The target was a STAS domain-containing protein from Nocardia.

Target sequence: MNEPRSAILRVERRSQGSAVIVVVDGEVDLASAPLLKTGLAQARQEDPDVLVVDLTAVGFFGSAGLSLLAEASELDQRNSLRVVATGGPLRAIQLAAMDQILQVFVTVEAALGFSE

Starting nanobody, numbered sequentially along the chain: QVQLQESGGGLVQPGGSLRLSCAASGTIDDDTIMGWYRQAPGKERELVASIIGRSFAYYAESVEGRFTISRDNVKNTLYLQMNSLKPEDTAMYYCRDIMGDSWGQGTQVTVSS

Backbone model:
């Protein structure tokens, strides 16, 4: 049994139309990353038209988080994955040049409103 | 803080190949995000390739298909295999621990006939 009510990370899924939004709150490091991995896997099982990973409430976002986004991108054959990031997560994504591979937005509204 | 040392640069003809190495003084592992950068005379330093985890890699458009980044976590070494080299690849090449913000001193690659 995990530490219940860990203040390190909370991962919540929300549905909005045909989109699933994975809301991440807290810090993503090696210890907490499995919670995010599970949340992403559960969201993908719903086979949404758009899968949003909302990192706007994330403070620390380290290499373990970037690795999960990389894995999610590799699994995303329908180009449904969209990442919403500001602050620390955005800087980490940009440092690793993942913004050249991922669809990155600064608001959930932008991620849901843009289609190509 | 990890100390980084590049090697393997040199003078090579267009179309040739080089393999750069970056030795790290500390542990680099799948959680260490590593990259190669280059800086040509009169230009800004640019990211050439980065590696996340064991094999997930980003490449700049100008080197895609010609360069391969890899790592050996047992030897604590990052590699850049550079094939089909062009004169515009001439630059000082730097190894970086991206999240730790550590840089090597660089190794010169010169592609010239």
């Amino acid at each position: 049994m995990n530490e219940p009510r860990s203040a390190i990370l909370r991962v919540e899924r929300r549905s909005q139309g045909s989109a699933v939004i994975v809301v991440v709150d807290g810090e993503v490091d090696l210890a907490s990353a499995p919670l995010l991995k599970t949340g992403l896997a559960q969201a993908r099982q719903e086979d949404p038209d758009v899968l949003v990973v909302d990192l706007t409430a994330v403070g620390f976002f380290g290499s373990a988080g970037l690795s999960l986004l990389a894995e999610a991108s590799e699994l995303d054959q329908r180009n449904s994955l969209r990442v919403v990031a500001t602050g620390g997560p955005l800087r980490a994504i940009q440092l690793a040049a993942m913004d050249q591979i991922l669809q990155v937005f600064v608001t959930v509204e932008a991620a849901l409103g843009f289609s190509e | 803080q990890v100390q980084l040392q590049e090697s393997g640069g040199g003078l090579v003809q267009p179309g040739g190949s080089l393999r750069l190495s970056c030795a790290a003084s500390g542990t680099i592992d799948d959680d260490t995000i590593m990259g190669w950068y280059r800086q040509a005379p009169g230009k800004e330093r640019e990211l050439v390739a980065s590696i996340i985890g064991r094999s997930f890699a980003y490449y700049a458009e100008s080197v895609e298909g010609r360069f391969t980044i890899s790592r050996d976590n047992v030897k604590n070494t990052l590699y850049l295999q550079m094939n089909s080299l062009k004169p515009e690849d001439t630059a000082m090449y730097y190894c970086r621990d991206i999240m730790g913000d550590s840089w090597g001193q660089g190794t010169q690659v010169t592609v010239s006939s």

Every structure and outcome here reflects a computed view of the interface, and none was measured in a laboratory.

The first mutant changed the binder's Ile52 to Val and Ala57 to Thr, both in CDR2, and computed binding went up. Ile52 had rested against the target's Ser67 and Met98. Valine, shorter by one carbon, kept Met98 and met Ala70 in place of Ser67, while Thr57 grazed the target's Ile101 from a position that had made no stable contact. A compact hydrocarbon side chain may suit the nonpolar surface of Ala70 and Met98, but the effects of the two mutations could not be separated. Both entered the parent sequence, the best design so far and the basis for the next mutant.

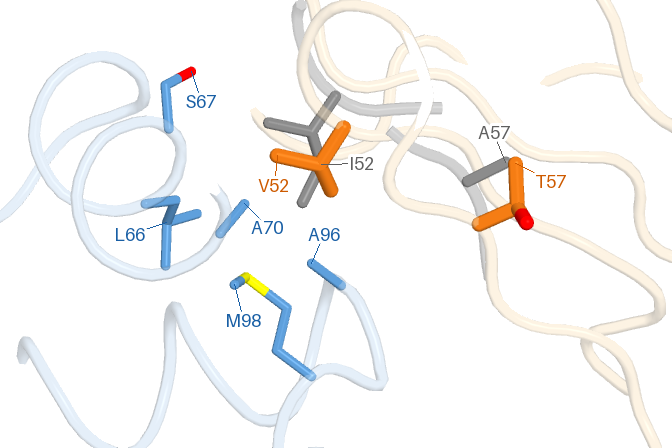
Ile52 to Val and Ala57 to Thr near the target's Ser67, Ala70 and Met98, with old side chains gray, new ones orange and target residues blue. Here and below, any dashes link polar atoms that lie close in one sampled model; the text counts only contacts that most of the models share.

With Arg54 to Lys, also in CDR2, predicted affinity was higher. Neither side chain made a lasting contact with the target, and both carry a positive charge, so the contacts did not explain the gain. Lys54 was carried forward.

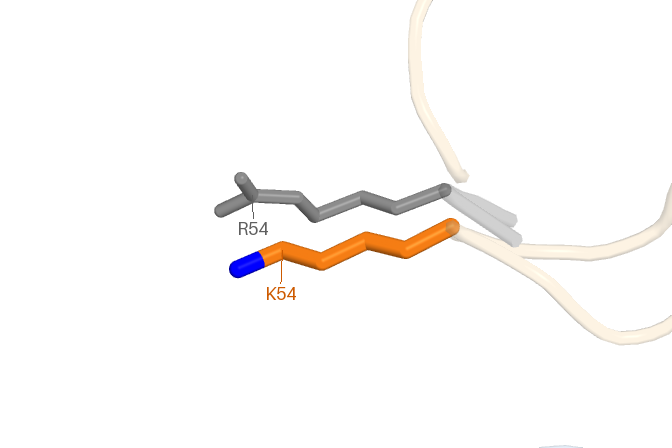
Arg54 to Lys, with no target residue near enough to be drawn.

Changing Asp29 to Thr in CDR1 left computed binding about the same. The position had no steady partner on the target before or after, which probably explains why its negative charge could be removed with so little effect. The parent sequence kept Asp29.

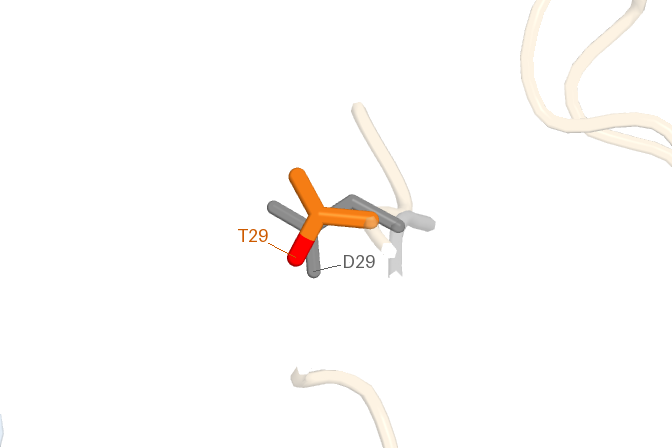
Asp29 to Thr, with no target residue within drawing range.

The next mutant combined Asp30 to Ser in CDR1 with Phe56 to Ala in CDR2. Predicted affinity was far lower, and the binder could no longer be placed on the target with confidence. In the parent sequence, Asp30 had formed a hydrogen bond through its backbone to the target's Ser67. Phe56 had lain against the target's Ala70, Ser73, Met98, Ile101 and Leu102, with its backbone bonded to Glu74. A methyl group cannot cover the largely nonpolar patch that a phenyl ring covers, so the loss of the ring was a plausible cause, although Ser30 may have contributed. Neither mutation was kept.

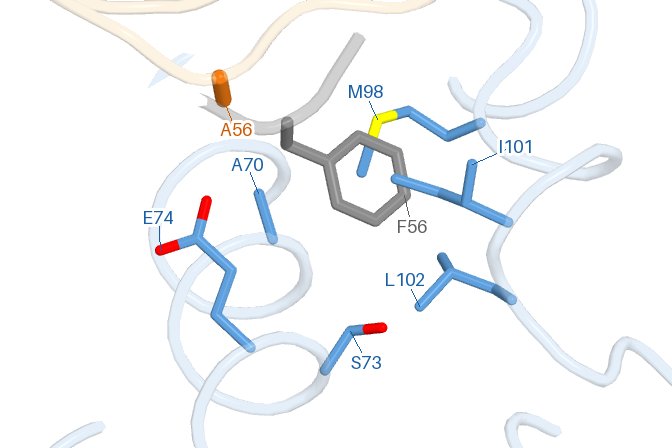
Phe56 to Ala beside the target's Ala70, Ser73, Glu74, Met98, Ile101 and Leu102.

When the binder's Ile98 in CDR3 was changed to Leu, computed binding went down sharply. Isoleucine had packed against the target's helical Leu95, whereas the mutant had no reliable binding geometry. The two side chains are isomers of similar hydrophobicity, but isoleucine branches next to the backbone and leucine one carbon farther out. The result suggested that shape mattered here, either for the fit to the target or for the conformation of this short loop. Ile98 stayed.

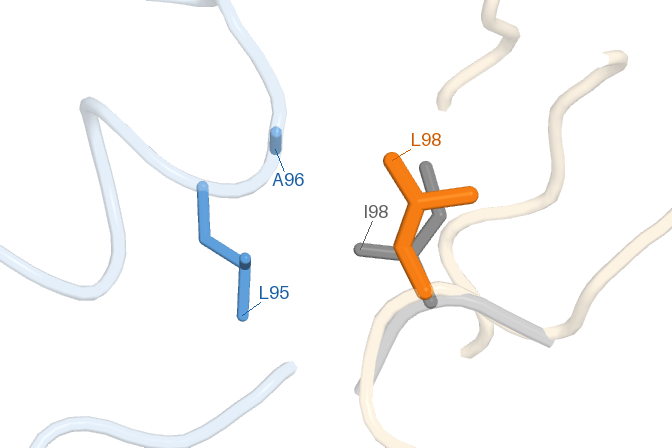
Ile98 to Leu, superimposed on the parent sequence's pose, by the target's Leu95 and Ala96.

Ser50 to Asp and Ser55 to Gly, made together in CDR2, gave a much lower predicted affinity and an uncertain placement of the binder. Ser50 had been hydrogen-bonded to the backbone of the target's Ala96, and Ser55 to the target's Glu74. A serine hydroxyl can donate a hydrogen bond to a carbonyl or a carboxylate. Ionized aspartate cannot, and is costly to bury, while glycine has no hydroxyl and makes a loop more flexible. Either mutation could have been responsible, and both serines were retained.

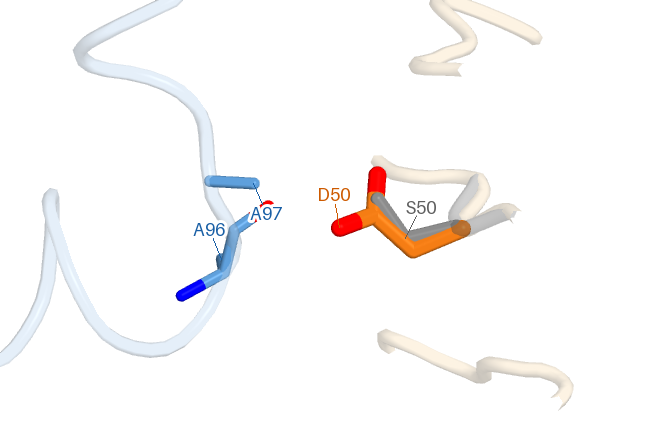
Ser50 to Asp, overlaid on the parent sequence's pose, near the target's Ala96 and Ala97.

Computed binding went down for the mutant pairing Ile33 to Val in CDR1 with Phe56 to Ile. Val33 touched the target's Ser63 and Leu66 just as isoleucine had, and the binder's Met99 gained a contact with the target's Ala92. Ile56 packed against the target's Ala70, Glu74 and Ile101, but lost Ser73, Met98 and Leu102, along with the backbone hydrogen bond to Glu74. These losses pointed toward position 56, where a branched aliphatic group seemed unable to match the ring's reach, though the pairing left that unproven. The parent sequence was unchanged.

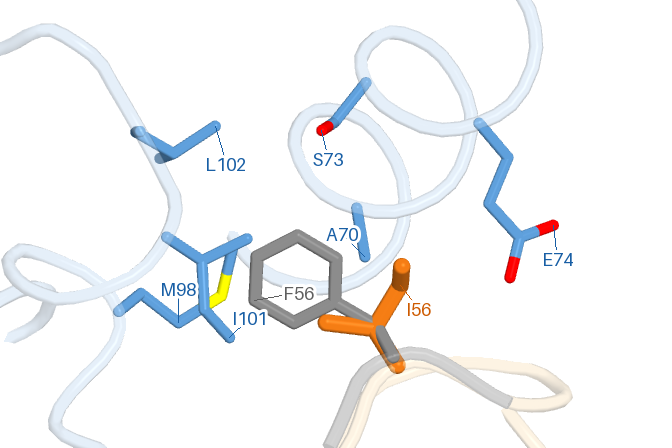
Phe56 to Ile among the target's Ala70, Ser73, Glu74, Met98, Ile101 and Leu102.

Replacing Tyr58 with His in CDR2 made predicted affinity far lower. The tyrosine had rested on the target's Ala97 and Gln100, and with histidine no trustworthy complex emerged. Histidine is also aromatic, but its ring is smaller and more polar, and it may have covered this surface too poorly. Tyr58 remained.

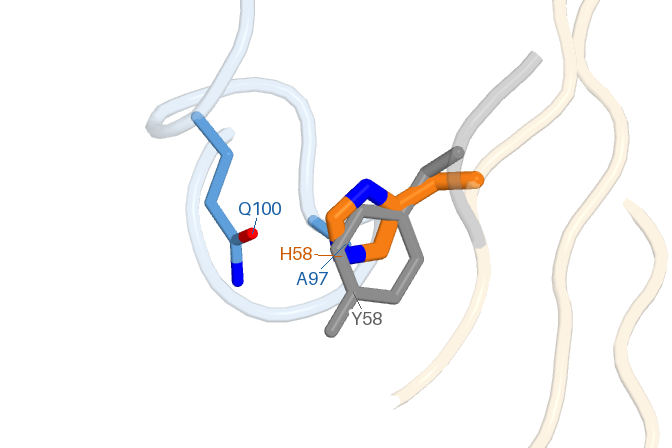
Tyr58 to His next to the target's Ala97 and Gln100.

Met99 to Ile, in CDR3, sent computed binding steeply down. Methionine had reached both Ser63 and Leu66 on the target, while isoleucine kept only Leu66. A hydrogen bond from the binder's Asp31 to the target's Ser67 disappeared as well. The long, flexible methionine side chain probably followed the helix surface in a way that a shorter, branched one could not, and the disturbance appeared to extend to CDR1. The mutation was dropped.

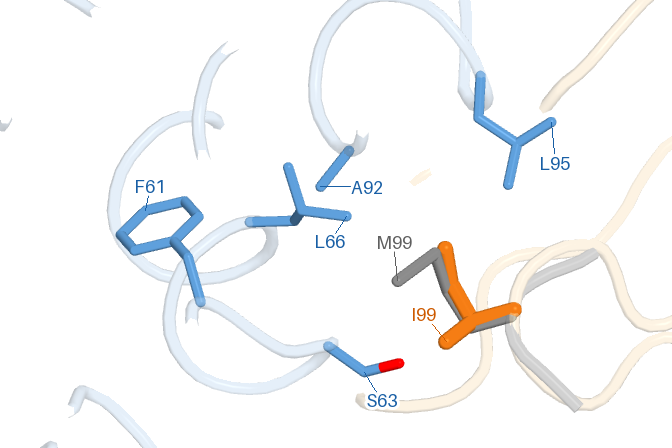
Met99 to Ile near the target's Phe61, Ser63, Leu66, Ala92 and Leu95.

For the single mutation Phe56 to Asn, predicted affinity was much lower, and the binder's position on the target became uncertain. A small polar amide had replaced the ring that lay over the target's Ala70, Met98, Ile101 and Leu102, side chains that offer it no good hydrogen-bonding partner. This mutant isolated position 56 and, in agreement with the alanine and isoleucine mutants, suggested a need for a large nonpolar group. Phe56 was kept.

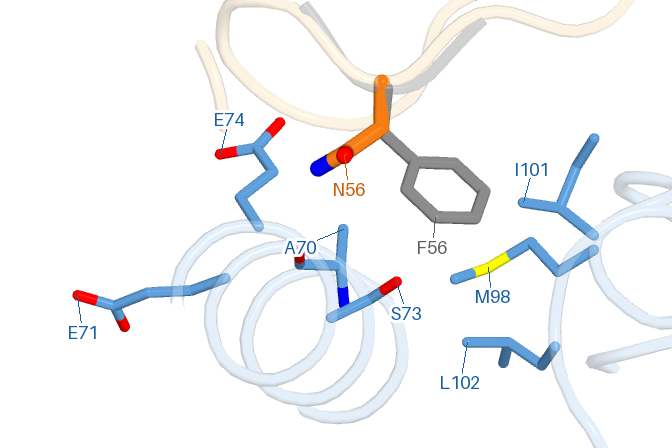
Phe56 to Asn, laid onto the parent sequence's pose, with the target's Ala70, Glu74, Met98, Ile101 and Leu102.

The mutation Ile33 to Ala in CDR1 came next, and computed binding went up. Isoleucine had packed against the target's Ser63 and Leu66, which alanine only brushed, but the binder's Met99 now reached the target's Ala92. Removing bulk may have let CDR3 settle more closely against the target. The same Met99 contact had appeared with Val33, where any benefit could have been masked by the accompanying loss of Phe56. Ala33 joined the parent sequence.

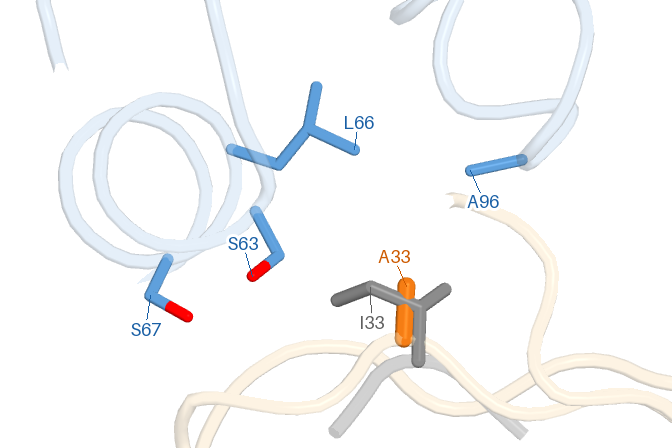
Ile33 to Ala beside the target's Ser63, Leu66, Ser67 and Ala96.

A mutant carrying Asp31 to His in CDR1 and Met99 to Trp had a far lower predicted affinity. His31 preserved the backbone hydrogen bond to the target's Ser63. Trp99 kept methionine's contacts with the target's Ser63, Leu66 and Ala92 and added Ala96, so the contacts alone did not account for the decline. The rigid indole may have fitted awkwardly, or the negative charge of Asp31 may have mattered. Neither mutation was adopted.

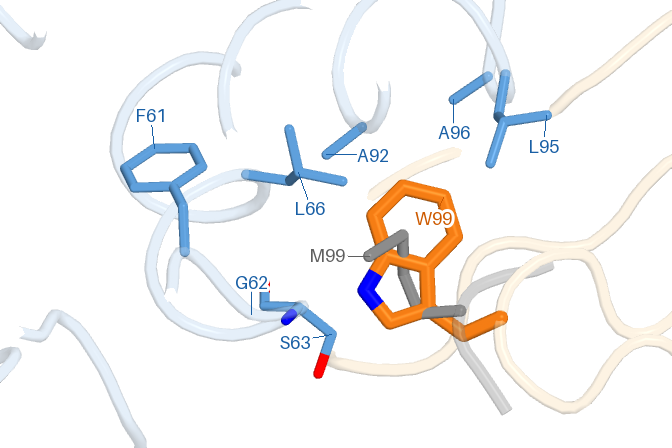
Met99 to Trp among the target's Ser63, Leu66, Ala92, Leu95 and Ala96.

With Ser50 to Tyr, computed binding went down a long way, and no dependable pose was found. Tyrosine has a hydroxyl too, but holds it at the far end of a bulky ring, where it was unlikely to reproduce serine's bond to the backbone of the target's Ala96. Taken with the earlier aspartate mutant, this suggested that the site suited a small, neutral hydrogen-bonding group. Ser50 stayed in the parent sequence.

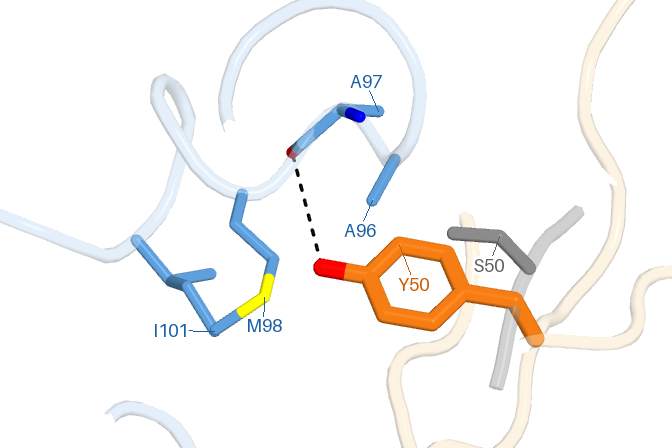
Ser50 to Tyr near the target's Ala96, Ala97, Met98 and Ile101.

Ala33 to Gln was then combined with Ile98 to Tyr. Predicted affinity was much lower, and the complex could not be modelled confidently. Ala33 had lightly touched the target's Ser63 and Leu66, and the binder's Ile98 by now packed against both Leu95 and Ala96 of the target. Each mutation brought a larger, more polar side chain to a mostly nonpolar surface. Crowding at either position was plausible, and both mutations were discarded.

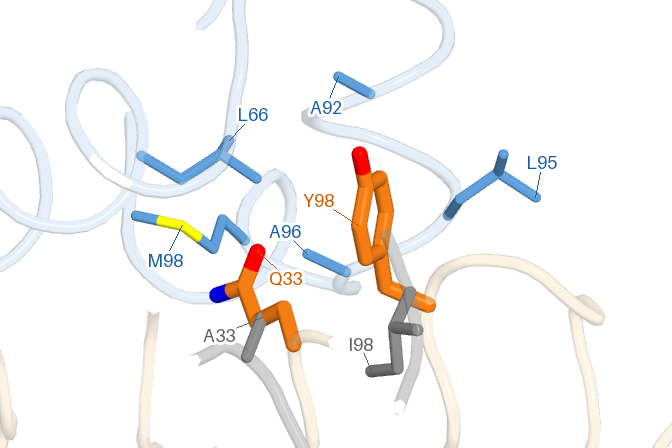
Ile98 to Tyr and Ala33 to Gln, with the target's Leu66, Ala92, Leu95, Ala96 and Met98.

Ile28 to Leu in CDR1 left predicted affinity essentially unchanged. Neither residue engaged the target consistently. The same exchange of isomers had been very costly at the binder's position 98, which suggested that branching mattered more where a side chain had a target surface to fit. The parent sequence kept Ile28.

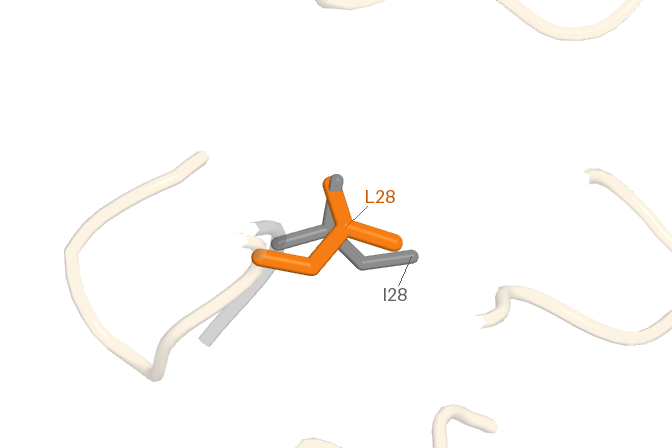
Ile28 to Leu, with no target residue close enough to appear.

When Tyr58 to Met was paired with Ile98 to Trp, computed binding went down drastically, leaving the binder without a well-defined placement. Methionine removed the flat ring that had rested on the target's Ala97 and Gln100, and tryptophan put a much larger group where isoleucine had met the target's Leu95 and Ala96. Both binder positions had already proved sensitive to single mutations, so either could have explained the result. The mutant was set aside.

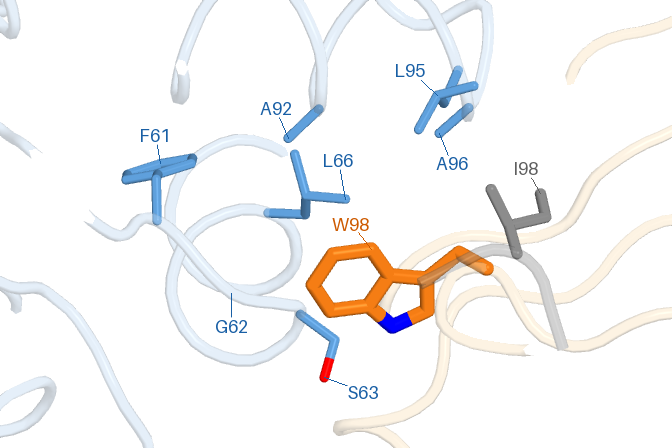
Ile98 to Trp, placed on the parent sequence's pose, near the target's Leu66, Ala92, Leu95 and Ala96.

The best design overall carried Ile33 to Ala, Ile52 to Val, Arg54 to Lys and Ala57 to Thr. Its predicted affinity was far higher than that of the starting nanobody, and its interface was modelled with confidence.

Final sequence: QVQLQESGGGLVQPGGSLRLSCAASGTIDDDTAMGWYRQAPGKERELVASIVGKSFTYYAESVEGRFTISRDNVKNTLYLQMNSLKPEDTAMYYCRDIMGDSWGQGTQVTVSS

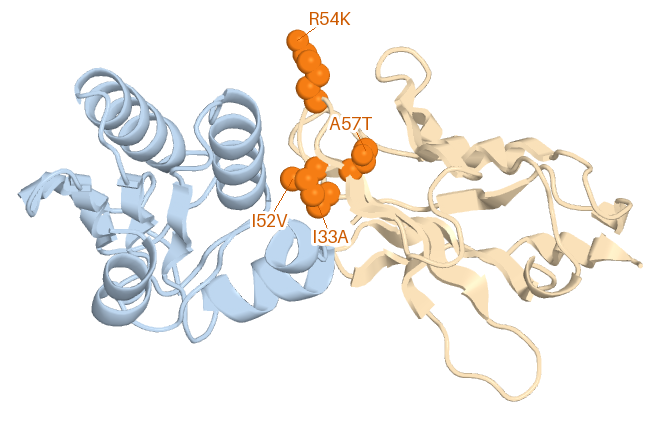
The whole final complex, with the target pale blue, the binder pale orange and the side chains that differ from the start as orange spheres.

For this target, the predictions favored closely shaped nonpolar side chains on a largely helical surface. In CDR2, that meant the phenyl ring of Phe56 over the target's Ala70, Met98, Ile101 and Leu102, the broad ring of Tyr58 on its Ala97 and Gln100, and probably the compact Val52 against its Leu66, Ala70 and Met98. In CDR3, it meant the branched Ile98 on the target's Leu95 and Ala96, and the flexible Met99 across its Ser63, Leu66 and Ala92. A small alanine was preferred at binder position 33.

Hydrogen bonds completed the favored interface: from the binder's Ser50 to the backbone of the target's Ala96, from Ser55 and the Phe56 backbone to the target's Glu74, and from the backbones of Asp30 and Asp31 to the target's Ser67 and Ser63, respectively. Lys54 was favored for reasons the contacts did not reveal, and binder positions 28 and 29 tolerated the changes tried. The predictions argued against smaller or more polar replacements for the rings at 56 and 58, against bulk and probably charge at 50, and against reshaping the side chains at 98 and 99, even with residues just as hydrophobic.